# Tuning a minibinder against a DinB-like protein

The target is a DinB-like domain-containing protein from Bacteroidota.

Target sequence: MPNQFQTLFAGSFDTFKVFDNLTLNDINTAPANAPKTIWQILNHLIKWQGYQLAQIKNIDKAIILNEEETWINEQQPATQDELDKALAVFKGQQQILAMELSLFDEKAPGISQKLKIVQDLSIHLSFHVGEVVLMRRMAGTYPLPHQMRDFLS

Starting binder: SKYKEKLFKLVEIIKKVEEDKNLIKMAEQLVKDGKDEKETESLLKGILIEKGSDDEFKSVMNQ

Folding the sequences together gives this model.
Amino acid sequence: MPNQFQTLFAGSFDTFKVFDNLTLNDINTAPANAPKTIWQILNHLIKWQGYQLAQIKNIDKAIILNEEETWINEQQPATQDELDKALAVFKGQQQILAMELSLFDEKAPGISQKLKIVQDLSIHLSFHVGEVVLMRRMAGTYPLPHQMRDFLS
Amino acid sequence: SKYKEKLFKLVEIIKKVEEDKNLIKMAEQLVKDGKDEKETESLLKGILIEKGSDDEFKSVMNQ
Repeated sequence: MPNQFQTLFAGSFDTFKVFDNLTLNDINTAPANAPKTIWQILNHLIKWQGYQLAQIKNIDKAIILNEEETWINEQQPATQDELDKALAVFKGQQQILAMELSLFDEKAPGISQKLKIVQDLSIHLSFHVGEVVLMRRMAGTYPLPHQMRDFLS
Repeated sequence: SKYKEKLFKLVEIIKKVEEDKNLIKMAEQLVKDGKDEKETESLLKGILIEKGSDDEFKSVMNQ
């Protein structure tokens, strides 16, 4: 039986696509005054989302995140392969989130805490995606308006 | 197809390193369904990278 949570993100802006089509040369373009690069933000999101997905999977267990350690020091990937690996992990987190939502039971203990974590993930992701979109637009590496339909499809 | 056979080989590797039975079941189902094979490949890649098995991923896909 499909549950009501499987469609929670349906029709919403696809935040997991905002890193699409980045090359090695594009990802580390940052405005002079930006406190973090796109590479640092991508890795920060991966670490937070890995933690949040682990919390959802193990809702009754205390899992601790050291927030300062979610920011890597490297300002850019060393190779295209390193970038591609991180993007694969990040995109996989979207599919894992969809799997977890399909397992949610509205009557189970812990459902309110799980939903709170999903909300926190969505807010945090959207905040940093806003930064990434701005940085990409400033660098000329973000899709033009007509290309946005492909992102939402 | 040979591509789909590669995806099933990746699932067999995932079964050896991943403990989450729901994730394994989802991975198998996505390969069987074949509806979005590039997205399925991306998921399997991400799982294997997190488990330290990116060399095995490359080996299978380069066959």

Every structure and every effect on binding described here comes from computation, not experiment.

## The loop and helices 2 and 3

Problem: Binder Asp20, in a loop, forms a salt bridge with target Lys57 near target Glu100. Binder Met26 (helix 2) rests against target Met99, and binder Glu50 (helix 3) against target Val89. Should D20Q/M26H/E50W go into affinity maturation?

Solution: No; it is predicted to undermine binding severely, and no reliable pose emerges. The lost charge pair or the bulky tryptophan could be responsible. The starting design remains the parent.

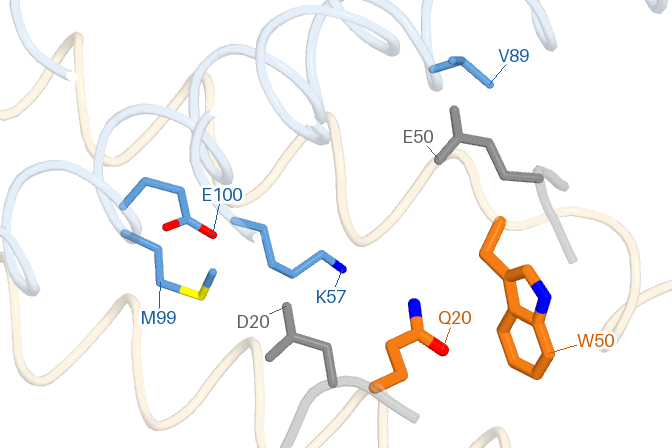
D20Q and E50W overlaid on the parent's pose, with old side chains gray, new ones orange, and target Lys57, Val89, Met99 and Glu100 blue. The close-ups each come from a single predicted structure, whose polar contacts are dashed; the text counts only contacts that most of the models share.

Problem: On binder helix 3, Glu39 makes a backbone hydrogen bond with target Gln95, Ile49 touches target Lys85 and Val89, and Glu50 meets that same valine. If the binder carried E39Q/I49V/E50L, would binding get stronger?

Solution: No, it is expected to weaken greatly. The binder cannot be placed with confidence, so no contacts single out a cause.

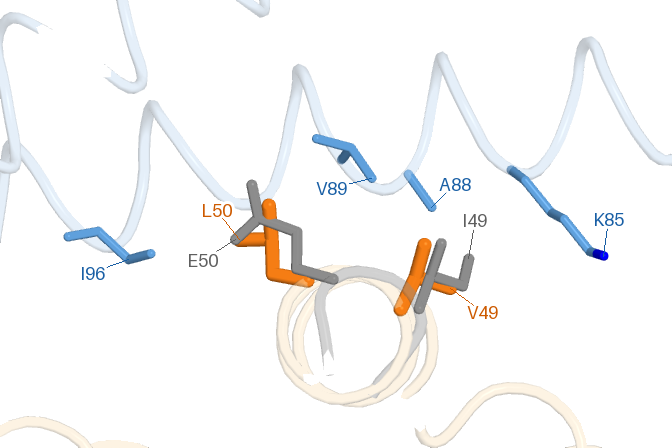
I49V and E50L beside target Lys85, Ala88, Val89 and Ile96.

Problem: Binder Lys45 lies against target Ala88. What is the expected outcome of E39W/K45T/I49K, which also changes the residues touching target Gln95, Lys85 and Val89?

Solution: Probably much diminished binding, with no dependable pose. Tryptophan and lysine may crowd this face, and threonine may destabilize the helix.

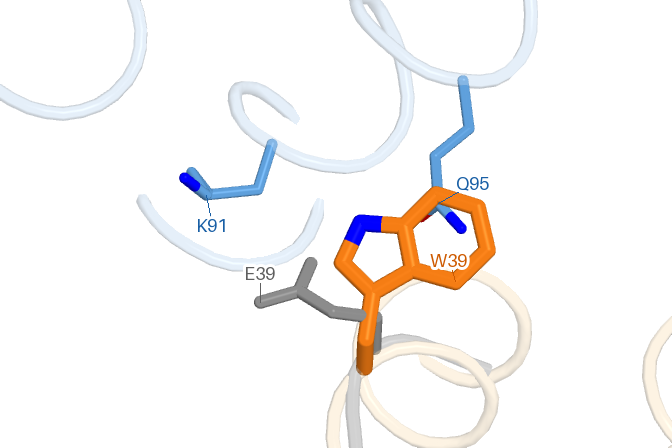
E39W overlaid on the parent's pose, near target Lys91 and Gln95.

Problem: Binder Glu37, on helix 3, has no lasting target contact. How would E37Q change engagement?

Solution: Modelled engagement stays about the same, and the parent is kept. Gln37 also stays off the target, which may be why removing the charge matters little.

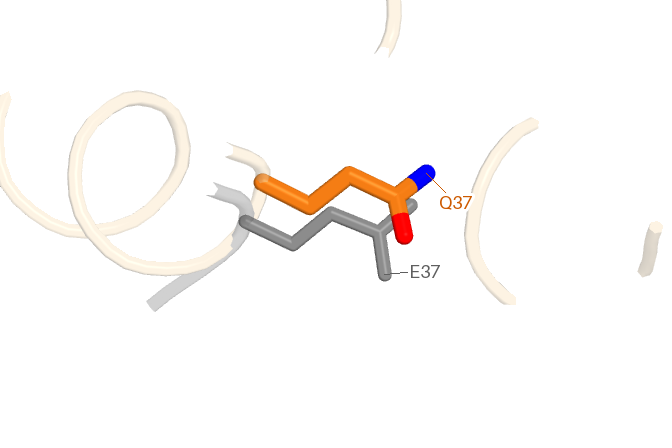
E37Q, with no target residue close enough to draw.

Problem: Binder Met26 touches target Met99, while binder Ile49 and Glu50 cover the target's Lys85/Val89 patch. How is binding affected by M26Q/I49A/E50D?

Solution: Positively, in the prediction, and this variant becomes the parent. Gln26 and Asp50 keep their predecessors' contacts, while Ala49 only grazes target Lys85, Ala88 and Val89. Binder Glu39 adds a hydrogen bond to target Gln95, and binder Leu43 reaches target Ile96 and Met99. Binder Asn22 and Leu23 leave target Leu103 and Met99, respectively, and binder Asp54 loses its salt bridge to target Lys85. Smaller side chains may let helix 3 settle better, though no single mutation can be credited.

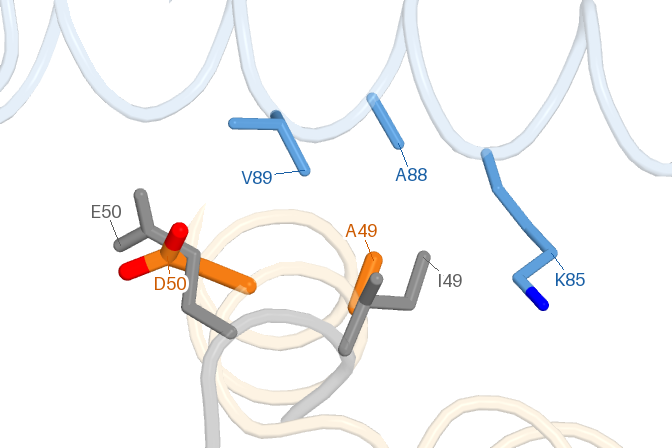
I49A and E50D beside target Lys85, Ala88 and Val89.

Problem: Binder Ser42, on helix 3, hydrogen-bonds to target Gln95. Should S42R be taken forward?

Solution: No; predicted binding falls sharply, and no convincing pose remains. Arginine is probably too long for a site where a small hydroxyl fits.

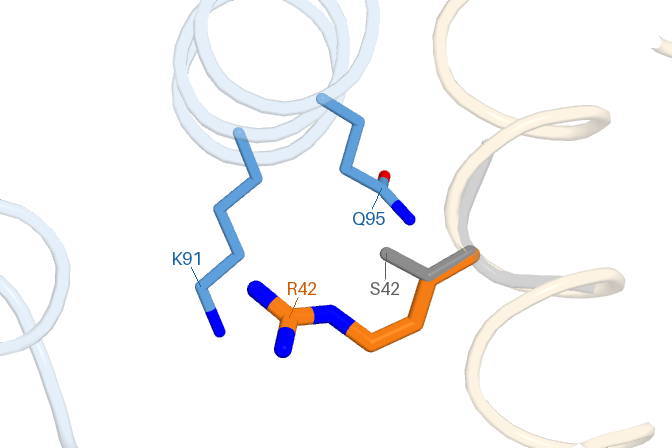
S42R overlaid on the parent's pose, near target Lys91 and Gln95.

Problem: Neither Glu37 nor Lys38 of the binder consistently touches the target. Would E37Q/K38E strengthen binding?

Solution: No, computed binding is far weaker and the pose is uncertain. E37Q alone is neutral in the earlier parent, which casts suspicion on the charge reversal at 38, but interface contacts offer no explanation.

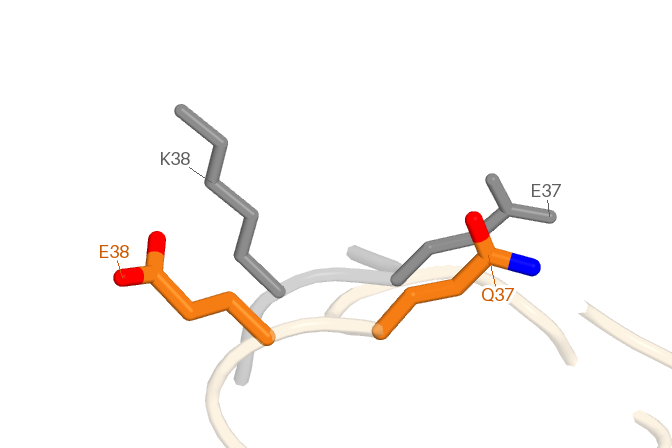
E37Q and K38E, with no target residue close enough to draw.

## Helix 4 and the central patch

Problem: On binder helix 4, Asp54 touches target Lys85 and sits near the like-charged target Asp81, which forms a salt bridge with binder Lys58. What is the expected outcome of D54L/K58Q?

Solution: Probably greatly diminished binding. Leu54 still touches target Lys85, but Gln58 loses hold of the target, and binder Glu39 and Leu43 lose their hydrogen bonds to target Gln95. New packing by binder Ile47 and Ala49 apparently cannot replace these polar links.

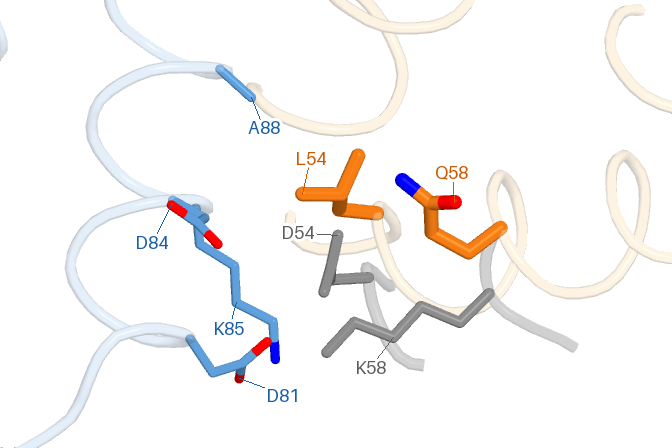
D54L and K58Q beside target Asp81, Asp84, Lys85 and Ala88.

Problem: Binder Leu23, on helix 2, nestles against target Ile96. How would L23M change engagement?

Solution: It weakens modelled engagement drastically, leaving no trustworthy pose. Both residues are hydrophobic, so leucine's compact, branched shape may be what matters.

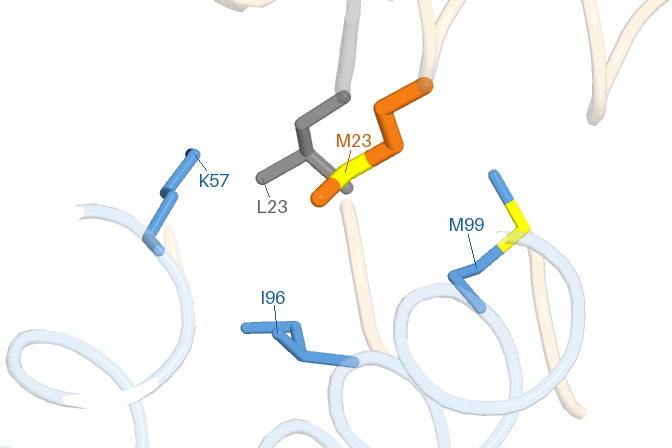
L23M beside target Lys57, Ile96 and Met99.

Problem: Binder Gln26 and Asp50 touch target Met99 and Val89, respectively, and binder Ser42 hydrogen-bonds to target Gln95. How is binding affected by Q26K/S42H/D50E?

Solution: Very negatively, by prediction. Lys26 stays on target Met99, His42 touches target Gln95 without the hydrogen bond, and Glu50 moves to target Ile96. Binder Glu18 takes over from Asp20 in pairing with target Lys57, binder Leu23 swaps target Ile96 for Met99, and binder Glu39 loses its backbone hydrogen bond. The larger side chains may push the interface out of register.

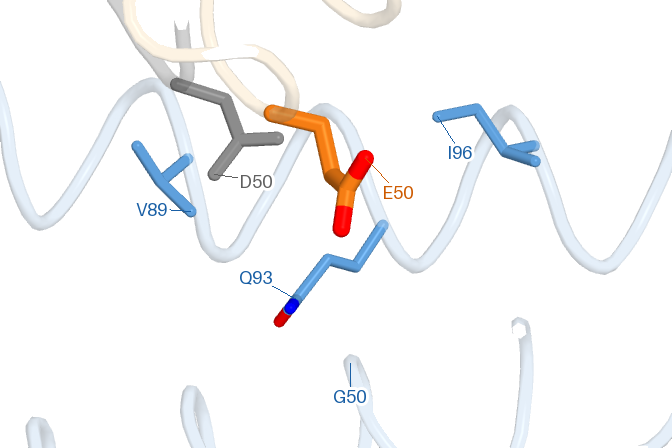
D50E beside target Gly50, Val89, Gln93 and Ile96.

## The interface edges and the residues behind them

Problem: Binder Ala27, on helix 2, makes no sustained target contact. Should A27V go into affinity maturation?

Solution: Yes; it is predicted to boost binding and joins the parent. Val27 has no sustained contact either, so any benefit is presumably indirect, perhaps through packing within the binder.

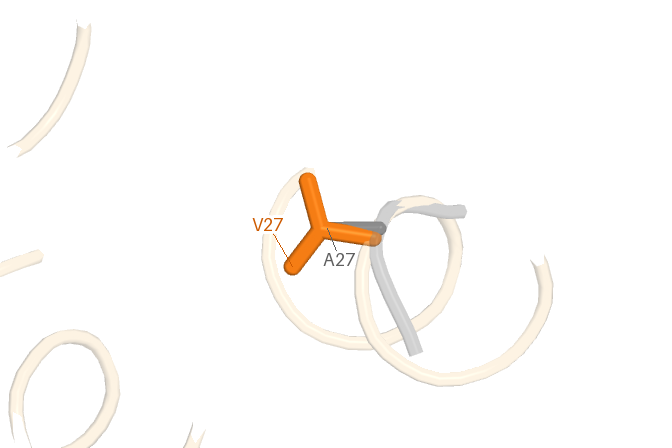
A27V, with no target residue close enough to draw.

Problem: Binder Asp54 still lies against target Lys85, near target Asp81. If the binder carried D54F, would binding get stronger?

Solution: No, it is predicted to weaken greatly. The pose shifts, and Phe54 finds no stable partner. Binder Glu39 loses a hydrogen bond to target Gln95 and binder Leu43 leaves target Ile96, which may account for the drop.

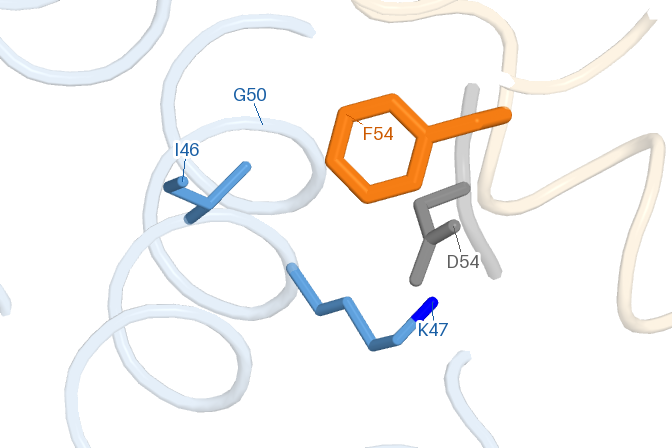
D54F with the parent overlaid on the variant's pose, near target Ile46, Lys47 and Gly50.

Problem: Binder Phe8 (helix 1) and Asn22 (helix 2) have no regular target partners in this parent. What is the expected outcome of F8L/N22R?

Solution: Probably diminished binding. Arg22 forms a salt bridge with target Glu100 and touches target Leu103, and binder Leu43 reaches target Gly92, but binder Glu39 loses a hydrogen bond to target Gln95. That loss, or a change in the fold from Leu8, which stays off the target, may outweigh the gains.

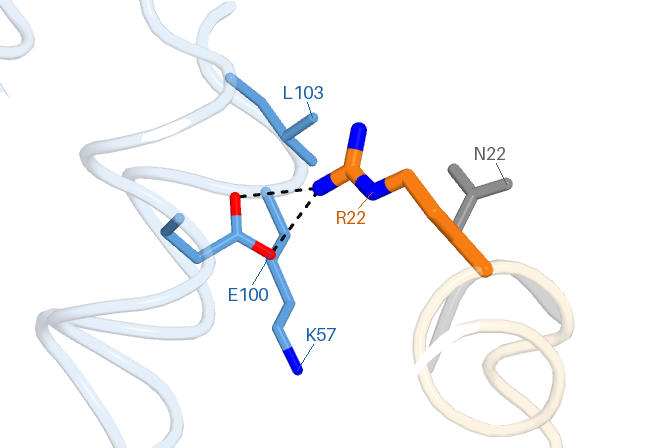
N22R beside target Lys57, Glu100 and Leu103.

Problem: Binder Lys4, on helix 1, has no lasting target contact, while binder Asp54 touches target Lys85 near target Asp81. How would K4Q/D54F change engagement?

Solution: It strengthens modelled engagement, and this variant becomes the parent. Phe54 lies across target Asp81, Asp84 and Lys85, plausibly replacing charge repulsion with broad packing. Binder Ser42 regains its hydrogen bond to target Gln95, although binder Asp55 approaches the like-charged target Asp81. Since D54F alone fares badly, K4Q matters to this pairing, but Gln4 stays off the target and the contacts do not show why.

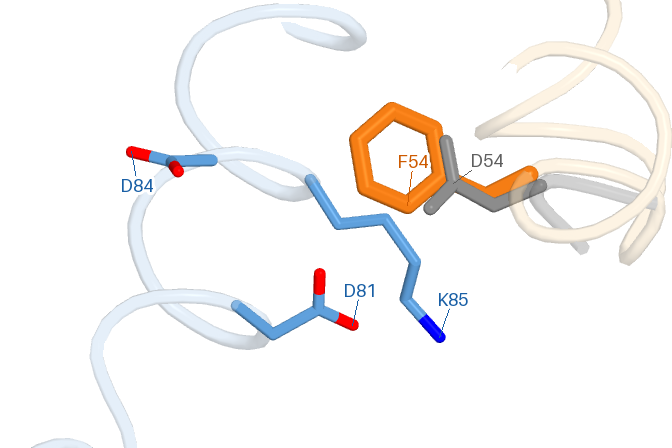
D54F beside target Asp81, Asp84 and Lys85.

## The faces opposite target Val89 and Met99

Problem: Binder Ala49 lightly brushes target Lys85, Ala88 and Val89. How is binding affected by A49N?

Solution: Negatively, with a large predicted loss and no reliable pose. Asparagine is larger, more polar and less suited to a helix, any of which could disturb the fit.

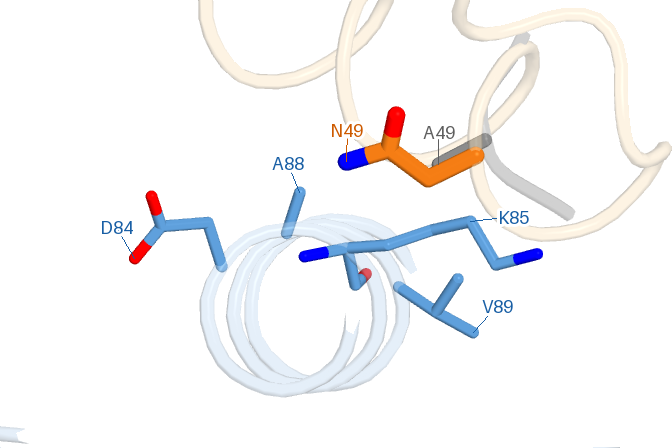
A49N overlaid on the parent's pose, near target Asp84, Lys85, Ala88 and Val89.

Problem: Binder Gln26 touches target Met99, binder Ala49 skims the patch around target Ala88, and binder Phe54 covers target Asp81, Asp84 and Lys85. Should Q26Y/A49I/F54Y be taken forward?

Solution: No; it is predicted to undermine binding severely, and the binder's placement becomes uncertain. All three mutations add bulk, so crowding is plausible, but their effects cannot be separated.

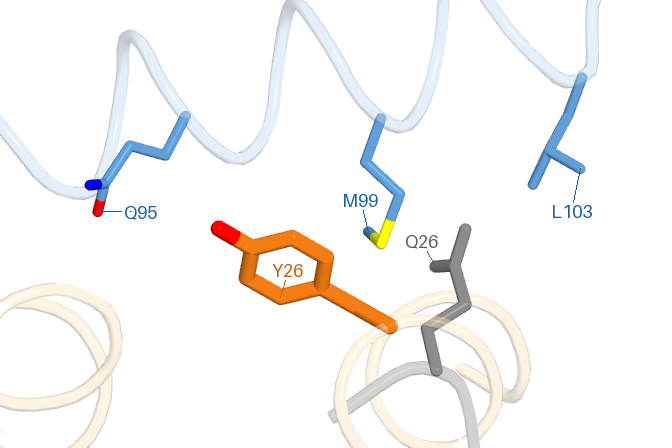
Q26Y beside target Gln95, Met99 and Leu103.

## The whole interface

The best design carries K4Q/M26Q/A27V/I49A/E50D/D54F. Its interface is modelled with confidence, and its predicted binding is far better than that of the starting binder.

Final binder: SKYQEKLFKLVEIIKKVEEDKNLIKQVEQLVKDGKDEKETESLLKGILADKGSFDEFKSVMNQ

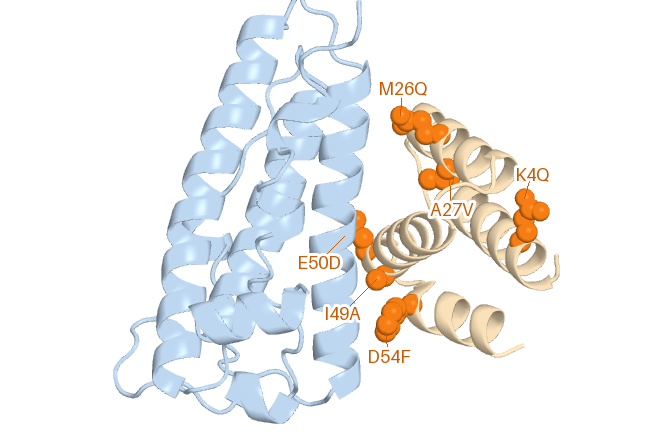
The final complex, with the target pale blue, the binder pale orange and side chains that differ from the start as orange spheres.

The predictions favor a binder that holds target Gln95 with hydrogen bonds from Glu39, a small Ser42 and Leu43. Alongside, binder Leu23 and Leu43 supply hydrophobic packing against target Ile96, while binder Gln26 and Leu43 cover target Met99. Salt bridges flank this center, from binder Asp20 to target Lys57 and from binder Lys58 to target Asp81.

Opposite target Ala88 and Val89, the models favor keeping binder Lys45 and using the short Ala49 and Asp50, which arrive together with Gln26. They also favor valine at binder position 27, and phenylalanine at 54 when Gln4 accompanies it. They argue against large side chains at 42, methionine at 23, asparagine at 49, and new contacts that come at the cost of hydrogen bonds to target Gln95.